# Antibody replacements against a Sec23/Sec24 zinc finger-containing protein

The target is a Sec23/Sec24 zinc finger-containing protein from the Terrabacteria group.

Target sequence: MTKFPDVDWWCDECNAHMNIQSGFDDSHGTWNCTECGYENSITSEDIIVIDDFEEDEEDYSEALDVSDAADIWASNGFDEDYTFGYSEDELRKEL

Starting antibody Fv, the first reference, with VH and VL each numbered sequentially: VH: QVQLVESGGGLVQPGRSLRLSCAASGFTFRYYHMHWVRQVPGKGLEWVSGIRHRGSKTVYADFVKGRFTIARDNAKNSLFLQMNSLRAEDTALYYCAKDGYVTTNRRGRLDVWGQGTTVTVSS VL: AIQMTQSPSSLSASVGDRVTITCRTSQTIHDNLNWYQQKPGKAPKLLIYDATNLQSGVPSRFSGSGYGTDFTLTISSLQPEDFATYFCQQNRSRELAFGQGTKVEIK

Predicted structure:
Amino acid sequence: MTKFPDVDWWCDECNAHMNIQSGFDDSHGTWNCTECGYENSITSEDIIVIDDFEEDEEDYSEALDVSDAADIWASNGFDEDYTFGYSEDELRKEL
Amino acid sequence: QVQLVESGGGLVQPGRSLRLSCAASGFTFRYYHMHWVRQVPGKGLEWVSGIRHRGSKTVYADFVKGRFTIARDNAKNSLFLQMNSLRAEDTALYYCAKDGYVTTNRRGRLDVWGQGTTVTVSS
Amino acid sequence: AIQMTQSPSSLSASVGDRVTITCRTSQTIHDNLNWYQQKPGKAPKLLIYDATNLQSGVPSRFSGSGYGTDFTLTISSLQPEDFATYFCQQNRSRELAFGQGTKVEIK
């Protein structure tokens, strides 16, 4: 069961990619790294959330500041999937 | 452009304290883990400390544990290093460095560095 | 702690030479090895991350290889601007660590 789909988790002790470890399960709040045995926390507080808005907001792109959107867009190779509803001209002005 | 600017270095006596600051600009500071790395002139690089993007976890090199505290203020785009009980061996150029990973807790890709601030600990 | 040993400590080479620098670790770090360049009076610059990936903006004459304990940085045709010190760095442990550095001097 996947509690955090599309989220990658890495071991705090050895930096191993835990999602590919045998039996990986993100639903119990912890995971013991199979490489080094370290008990890792699995918490939403560690997720980098672009749309960390109140749960009742309907349009996350309107809540995301254009400056933040531009940074994420640039950090992702200027991919059109990361414009968050802004035009590329608007994003470029914030860079 | 992505930029990191350190400040707060200086000359201090052993046993005293200093607080280093790093001002970040040109990127969304709160998305990235941050690090302090130091270098004795003419010598190698030593990683000092790291902090998660939300400040939820900190890590220290053994040689500074209990003496140094890393902190960040995401509202002010600032990283800090509180340096207590300074010793002569802490004399170095201190760099602020940005982690290049944009993930939950993957770390250690230091893709942008500041110019450094010099700390000299001497009697 | 993971020990990092670079070889050689220094070298002299001519423009156009192929230069190879090695980094060895005391235990496996898989591909968690990065390479940095530092020019005199400047901050380090990331060249290679995850052993083999070229950082954006870094010339293609730089390449990295290796997995486990033995890693190599290669400059295929040395240029005058490549005069610098090169550091490997591991990120397979809680604490990050750097190699001692390799100084590359242009003849």

All structures and effects come from comparing computed predictions, and none is measured.

## VL asparagine 91 to alanine, VL arginine 92 to tyrosine

VL Asn91 hydrogen-bonds through its backbone to target Asn15. VL Arg92 contacts target Cys14 and Ala16 and salt-bridges Glu35. Is this candidate predicted to bind worse?

Result: Yes, far worse. No reliable pose emerges, leaving the cause unclear.

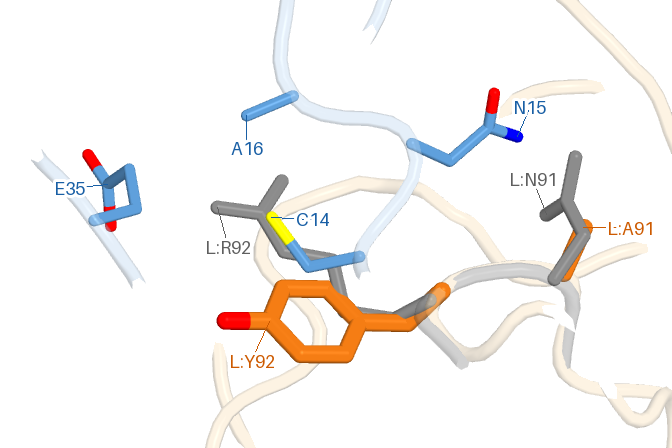
VL Ala91 and Tyr92 overlaid near target Asn15 and Glu35, with old side chains gray, new ones orange and target residues blue. Each close-up shows one of several predicted models, with close polar atoms joined by dashes; the text follows the consensus of the predictions, so the two can differ.

## VH phenylalanine 27 to alanine, VH arginine 107 to asparagine

VH Phe27 makes no lasting contact, while VH Arg107 hydrogen-bonds to target Cys11, Asp12 and Asn15. Do these replacements weaken or strengthen predicted binding?

Result: They weaken it greatly, and placement becomes uncertain. Asparagine may be too short to reproduce arginine's bonds.

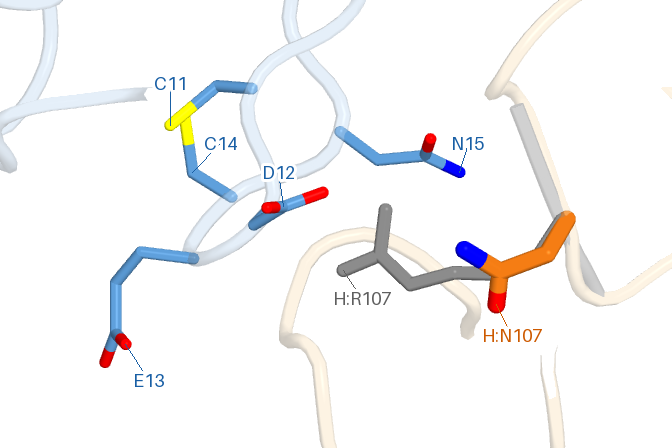
VH arginine 107 to asparagine, overlaid beside target Cys11 through Asn15.

## VH phenylalanine 27 to methionine, VH arginine 107 to tyrosine

Again, VH Phe27 has no steady partner and VH Arg107 grips the target's Cys11–Asn15 loop. Is predicted binding lower or higher?

Result: Lower. VH Tyr107 retains only target Asn15, and in the shifted pose VH Arg52 loses target Asp46. Arginine's multiple hydrogen-bond donors probably suit this loop's backbone oxygens.

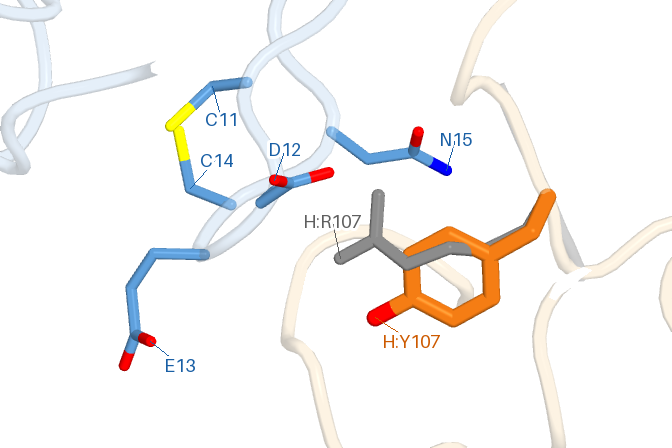
VH arginine 107 to tyrosine, beside target Cys11 through Asn15.

## VH tyrosine 31 to methionine, VL arginine 92 to isoleucine

VH Tyr31 rests against target Ile48, and VL Arg92 pairs with target Glu35. Is this candidate expected to bind worse?

Result: Yes, far worse. Without a dependable pose, neither replacement can be singled out.

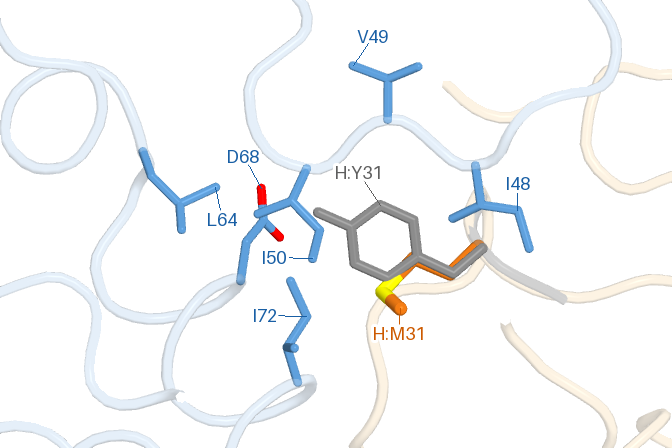
VH tyrosine 31 to methionine, overlaid near target Ile48 and Ile50.

## VH valine 102 to leucine, VL asparagine 91 to lysine

VH Val102 only grazes target Ile48, and VL Asn91 bonds to target Asn15. Does this pair weaken or strengthen predicted binding?

Result: It strengthens it, becoming the reference. The pose shifts, VH Leu102 reaches target Ile48 and Ile50, and VL Lys91 preserves the backbone bond. Better hydrophobic packing may help, as may positive charge near an acidic target.

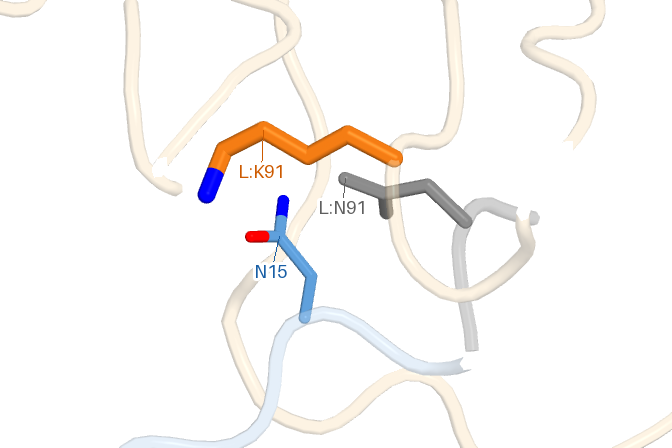
VL asparagine 91 to lysine, beside target Asn15.

## VH leucine 102 to arginine, VH threonine 104 to valine

VH Leu102 covers target Ile48 and Ile50. VH Thr104 bonds to the target's Asp8 backbone and nestles against Trp9, Asp46 and Ile47. Is modelled binding lower or higher?

Result: Lower. VH Arg102 merely brushes Ile48, and VH Val104, lacking a hydroxyl, keeps the packing but loses the bond. Either loss could matter.

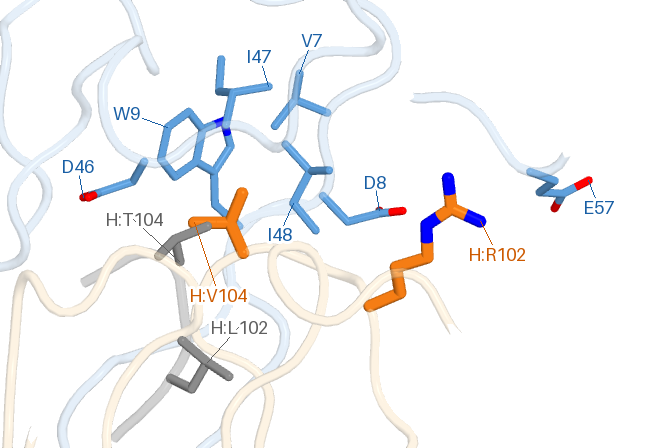
VH Arg102 and Val104 replacements near target Asp8, Trp9 and Ile48.

## VH leucine 102 to tyrosine, VL asparagine 32 to isoleucine

VH Leu102 lies against both target isoleucines, while VL Asn32 skims target Asn15. Is this candidate predicted to bind worse?

Result: Yes, far worse. The pose moves, VH Tyr102 touches Ile48 alone, and VL Ile32 still skims Asn15. These modest changes hardly explain the drop.

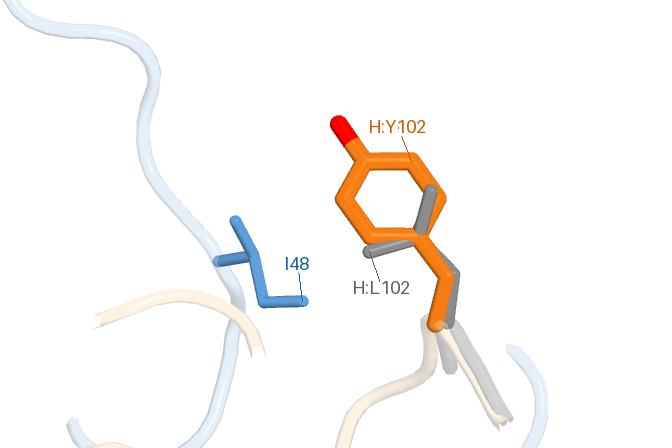
VH leucine 102 to tyrosine, overlaid beside target Ile48.

## VH threonine 103 to lysine, VH threonine 104 to tryptophan

VH Thr103 touches target Trp10, and VH Thr104 sits among target Asp8, Trp9, Asp46 and Ile47. Do these replacements weaken or strengthen computed binding?

Result: They weaken it sharply, with no trustworthy pose. Tryptophan may be too bulky for threonine's niche.

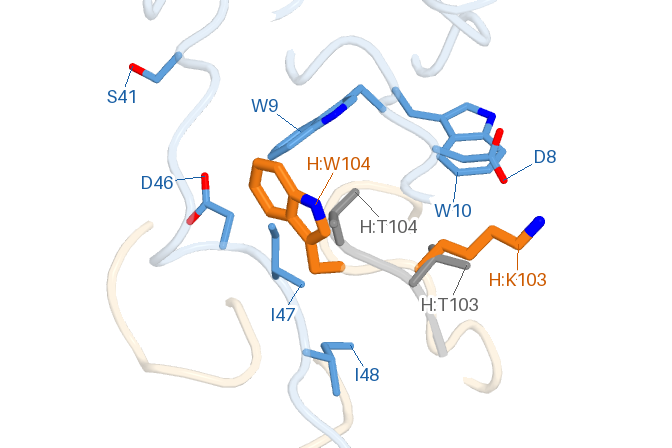
VH Lys103 and Trp104 replacements, overlaid near target Trp9 and Trp10.

## VH threonine 28 to proline, VL arginine 92 to histidine

VH Thr28 has no regular partner. VL Arg92 contacts target Cys14, Ala16 and Glu35. Is predicted binding lower or higher?

Result: Much lower. VH Pro28 meets target Asp68, Asp71 and Ile72, while VL His92 holds only Cys14. The new contacts apparently cannot offset losses, including bonds from VH Thr104 to target Asp8 and VH Arg107 to target Asn15.

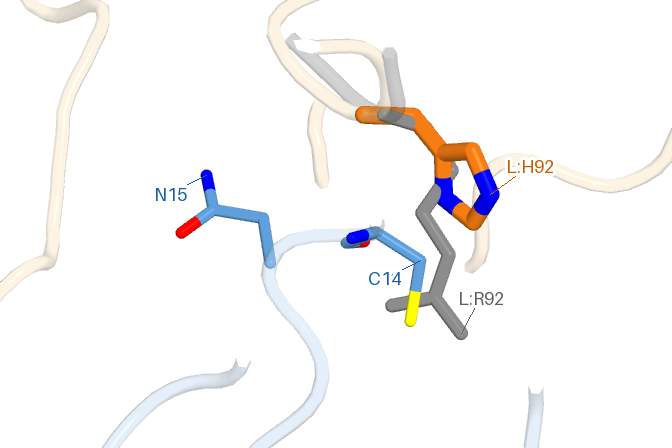
VL arginine 92 to histidine, overlaid beside target Cys14 and Asn15.

## VH arginine 30 to proline, VH tyrosine 31 to phenylalanine

VH Arg30 makes no persistent contact, and VH Tyr31 leans on target Ile48 and Ile50. Is this candidate expected to bind worse?

Result: No, about equally, and the reference stays. Despite a shifted pose, VH Phe31 keeps both contacts, suggesting that the hydroxyl is dispensable.

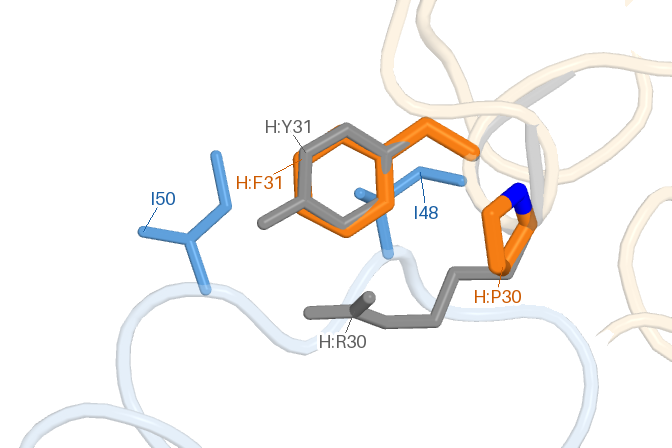
VH Pro30 and Phe31 replacements, overlaid near target Ile48 and Ile50.

## VH arginine 54 to histidine, VL arginine 92 to methionine

VH Arg54 bonds to the target's Glu45 backbone, and VL Arg92 salt-bridges target Glu35. Does this pair weaken or strengthen predicted binding?

Result: It strengthens it and becomes the reference. VH His54 hydrogen-bonds to target Asp46, which VH Lys57 now also salt-bridges. VL Met92 lies against target Cys14 and Glu35. A firmer hold on Asp46 may help, and flexible methionine may fit without needing a charge.

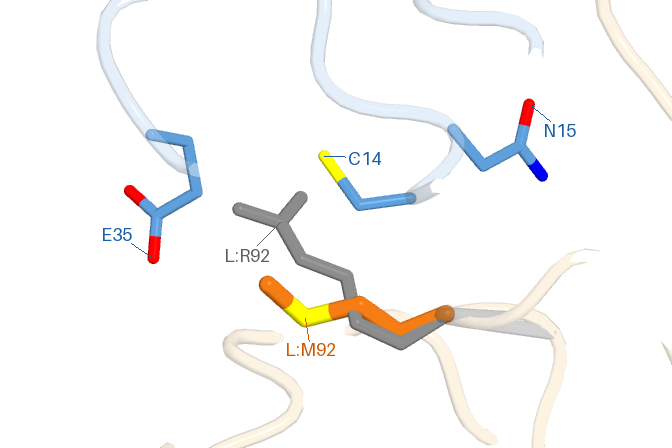
VL arginine 92 to methionine, overlaid beside target Cys14 and Glu35.

## VH glycine 55 to threonine, VL lysine 91 to leucine

VH Gly55 has no stable contact, and VL Lys91 bonds through its backbone to target Asn15. Is modelled binding lower or higher?

Result: Much lower. VL Leu91 keeps that bond, but the pose moves. VH Thr55 brushes target Glu45 and Asp46, and VH His54 loses Asp46. Bonds to target Cys11 and Tyr38 also disappear. Replacing glycine may strain CDR-H2.

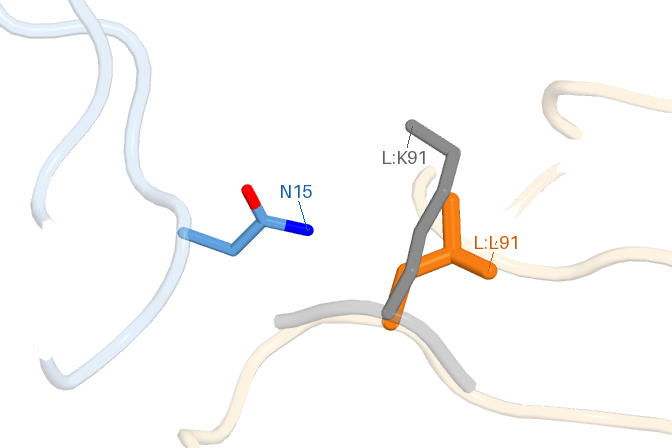
VL lysine 91 to leucine, overlaid beside target Asn15.

## VH glycine 55 to alanine, VH asparagine 105 to tyrosine

VH Gly55 lacks a steady partner, while VH Asn105 hydrogen-bonds to target Asp12 and the Trp10 backbone. Is this candidate predicted to bind worse?

Result: Yes, far worse. VH Tyr105 trades both bonds for one to target Asp46, whose salt bridge with VH Arg52 breaks. The ring may crowd this site, though VH Ala55 could contribute.

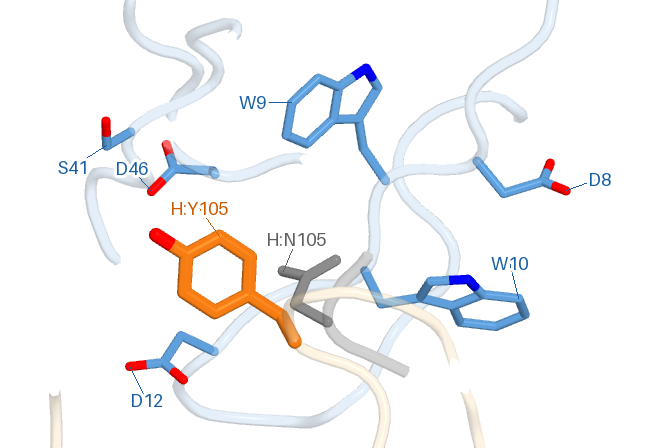
VH asparagine 105 to tyrosine, among target Trp10, Asp12 and Asp46.

## VH tyrosine 31 to arginine, VH lysine 57 to glycine

VH Tyr31 covers target Ile48 and Ile50, and VH Lys57 salt-bridges target Asp12 and Asp46. Do these replacements weaken or strengthen computed binding?

Result: They weaken it greatly. VH Arg31 keeps the packing and pairs with target Glu54, but VH Gly57 loses both salt bridges, probably the costlier change.

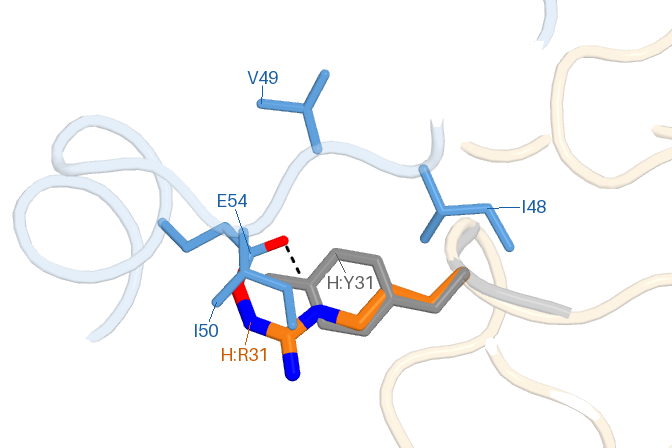
VH tyrosine 31 to arginine, overlaid near target Ile48, Ile50 and Glu54.

## VH threonine 104 to serine, VL serine 93 to asparagine

VH Thr104 bonds to target Asp8 and touches Trp9, Asp46 and Ile47. VL Ser93 grazes target Glu13 and Cys14. Is predicted binding lower or higher?

Result: Much lower. VH Ser104 retains Asp8 and Trp9 but loses Asp46 and Ile47, while VL Asn93 stays peripheral. Threonine's methyl group probably fills useful space.

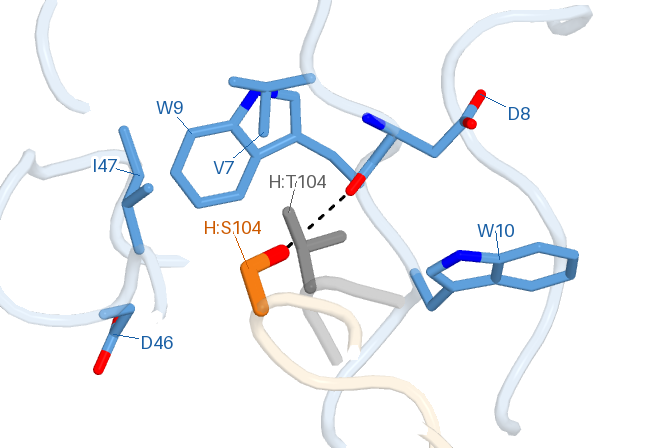
VH threonine 104 to serine, near target Asp8, Trp9, Asp46 and Ile47.

## VH histidine 53 to lysine, VH asparagine 105 to tyrosine

VH His53 bonds to the target's Asp46 backbone and touches Ile48. VH Asn105 links target Trp10 and Asp12. Is this candidate expected to bind worse?

Result: Yes, far worse, with no credible pose. VH Tyr105 is again suspect, though never tested alone.

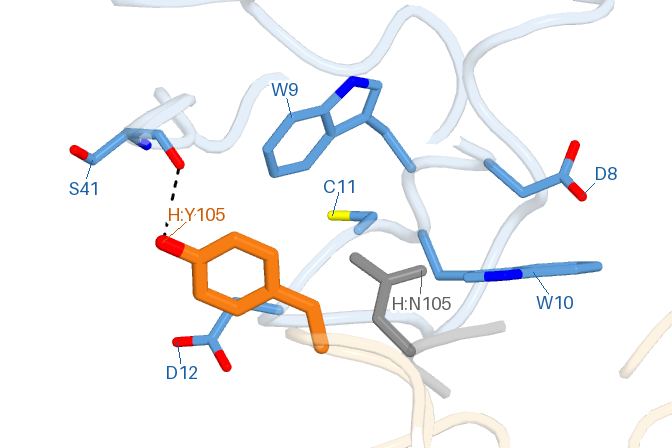
VH asparagine 105 to tyrosine, near target Trp10 and Asp12.

## What the predictions favor

The best design carries VH His54, VH Leu102, VL Lys91 and VL Met92. It is predicted to bind far better than the start, with a moderately confident interface.

Final sequence: VH: QVQLVESGGGLVQPGRSLRLSCAASGFTFRYYHMHWVRQVPGKGLEWVSGIRHHGSKTVYADFVKGRFTIARDNAKNSLFLQMNSLRAEDTALYYCAKDGYLTTNRRGRLDVWGQGTTVTVSS VL: AIQMTQSPSSLSASVGDRVTITCRTSQTIHDNLNWYQQKPGKAPKLLIYDATNLQSGVPSRFSGSGYGTDFTLTISSLQPEDFATYFCQQKMSRELAFGQGTKVEIK

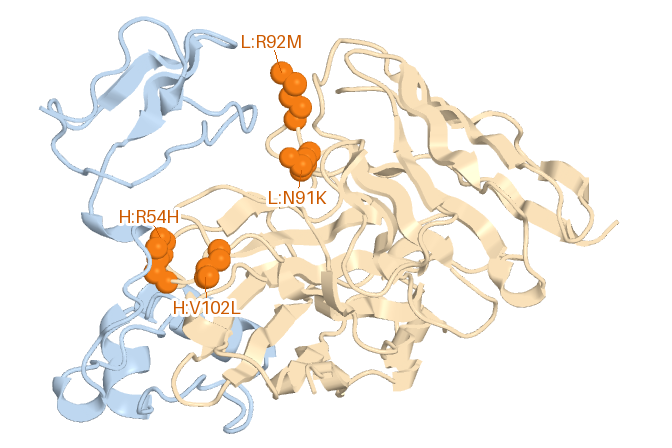
The final complex, with target pale blue, binder pale orange and changed side chains as orange spheres.

Because replacements come in pairs, individual preferences remain inferences. The predictions favor positive charges and hydrogen-bond donors around target Asp12 and Asp46, supplied by VH Arg52, His53, His54 and Lys57. In CDR-H3, they favor compact polar Thr104 and Asn105 against target Asp8 through Trp10, and long Arg107 along target Cys11 through Asn15.

Target Ile48 and Ile50 appear to suit an aromatic ring at VH 31 and leucine at VH 102. VL Arg94 pairs with target Glu13, VL Lys91 bonds to target Asn15, and flexible VL Met92 covers target Cys14 and Glu35.

The predictions discourage bulky rings at VH 104, 105 and 107, removing either the hydroxyl or methyl of VH Thr104, enlarging VH Gly55, and giving up the salt bridges of VH Lys57.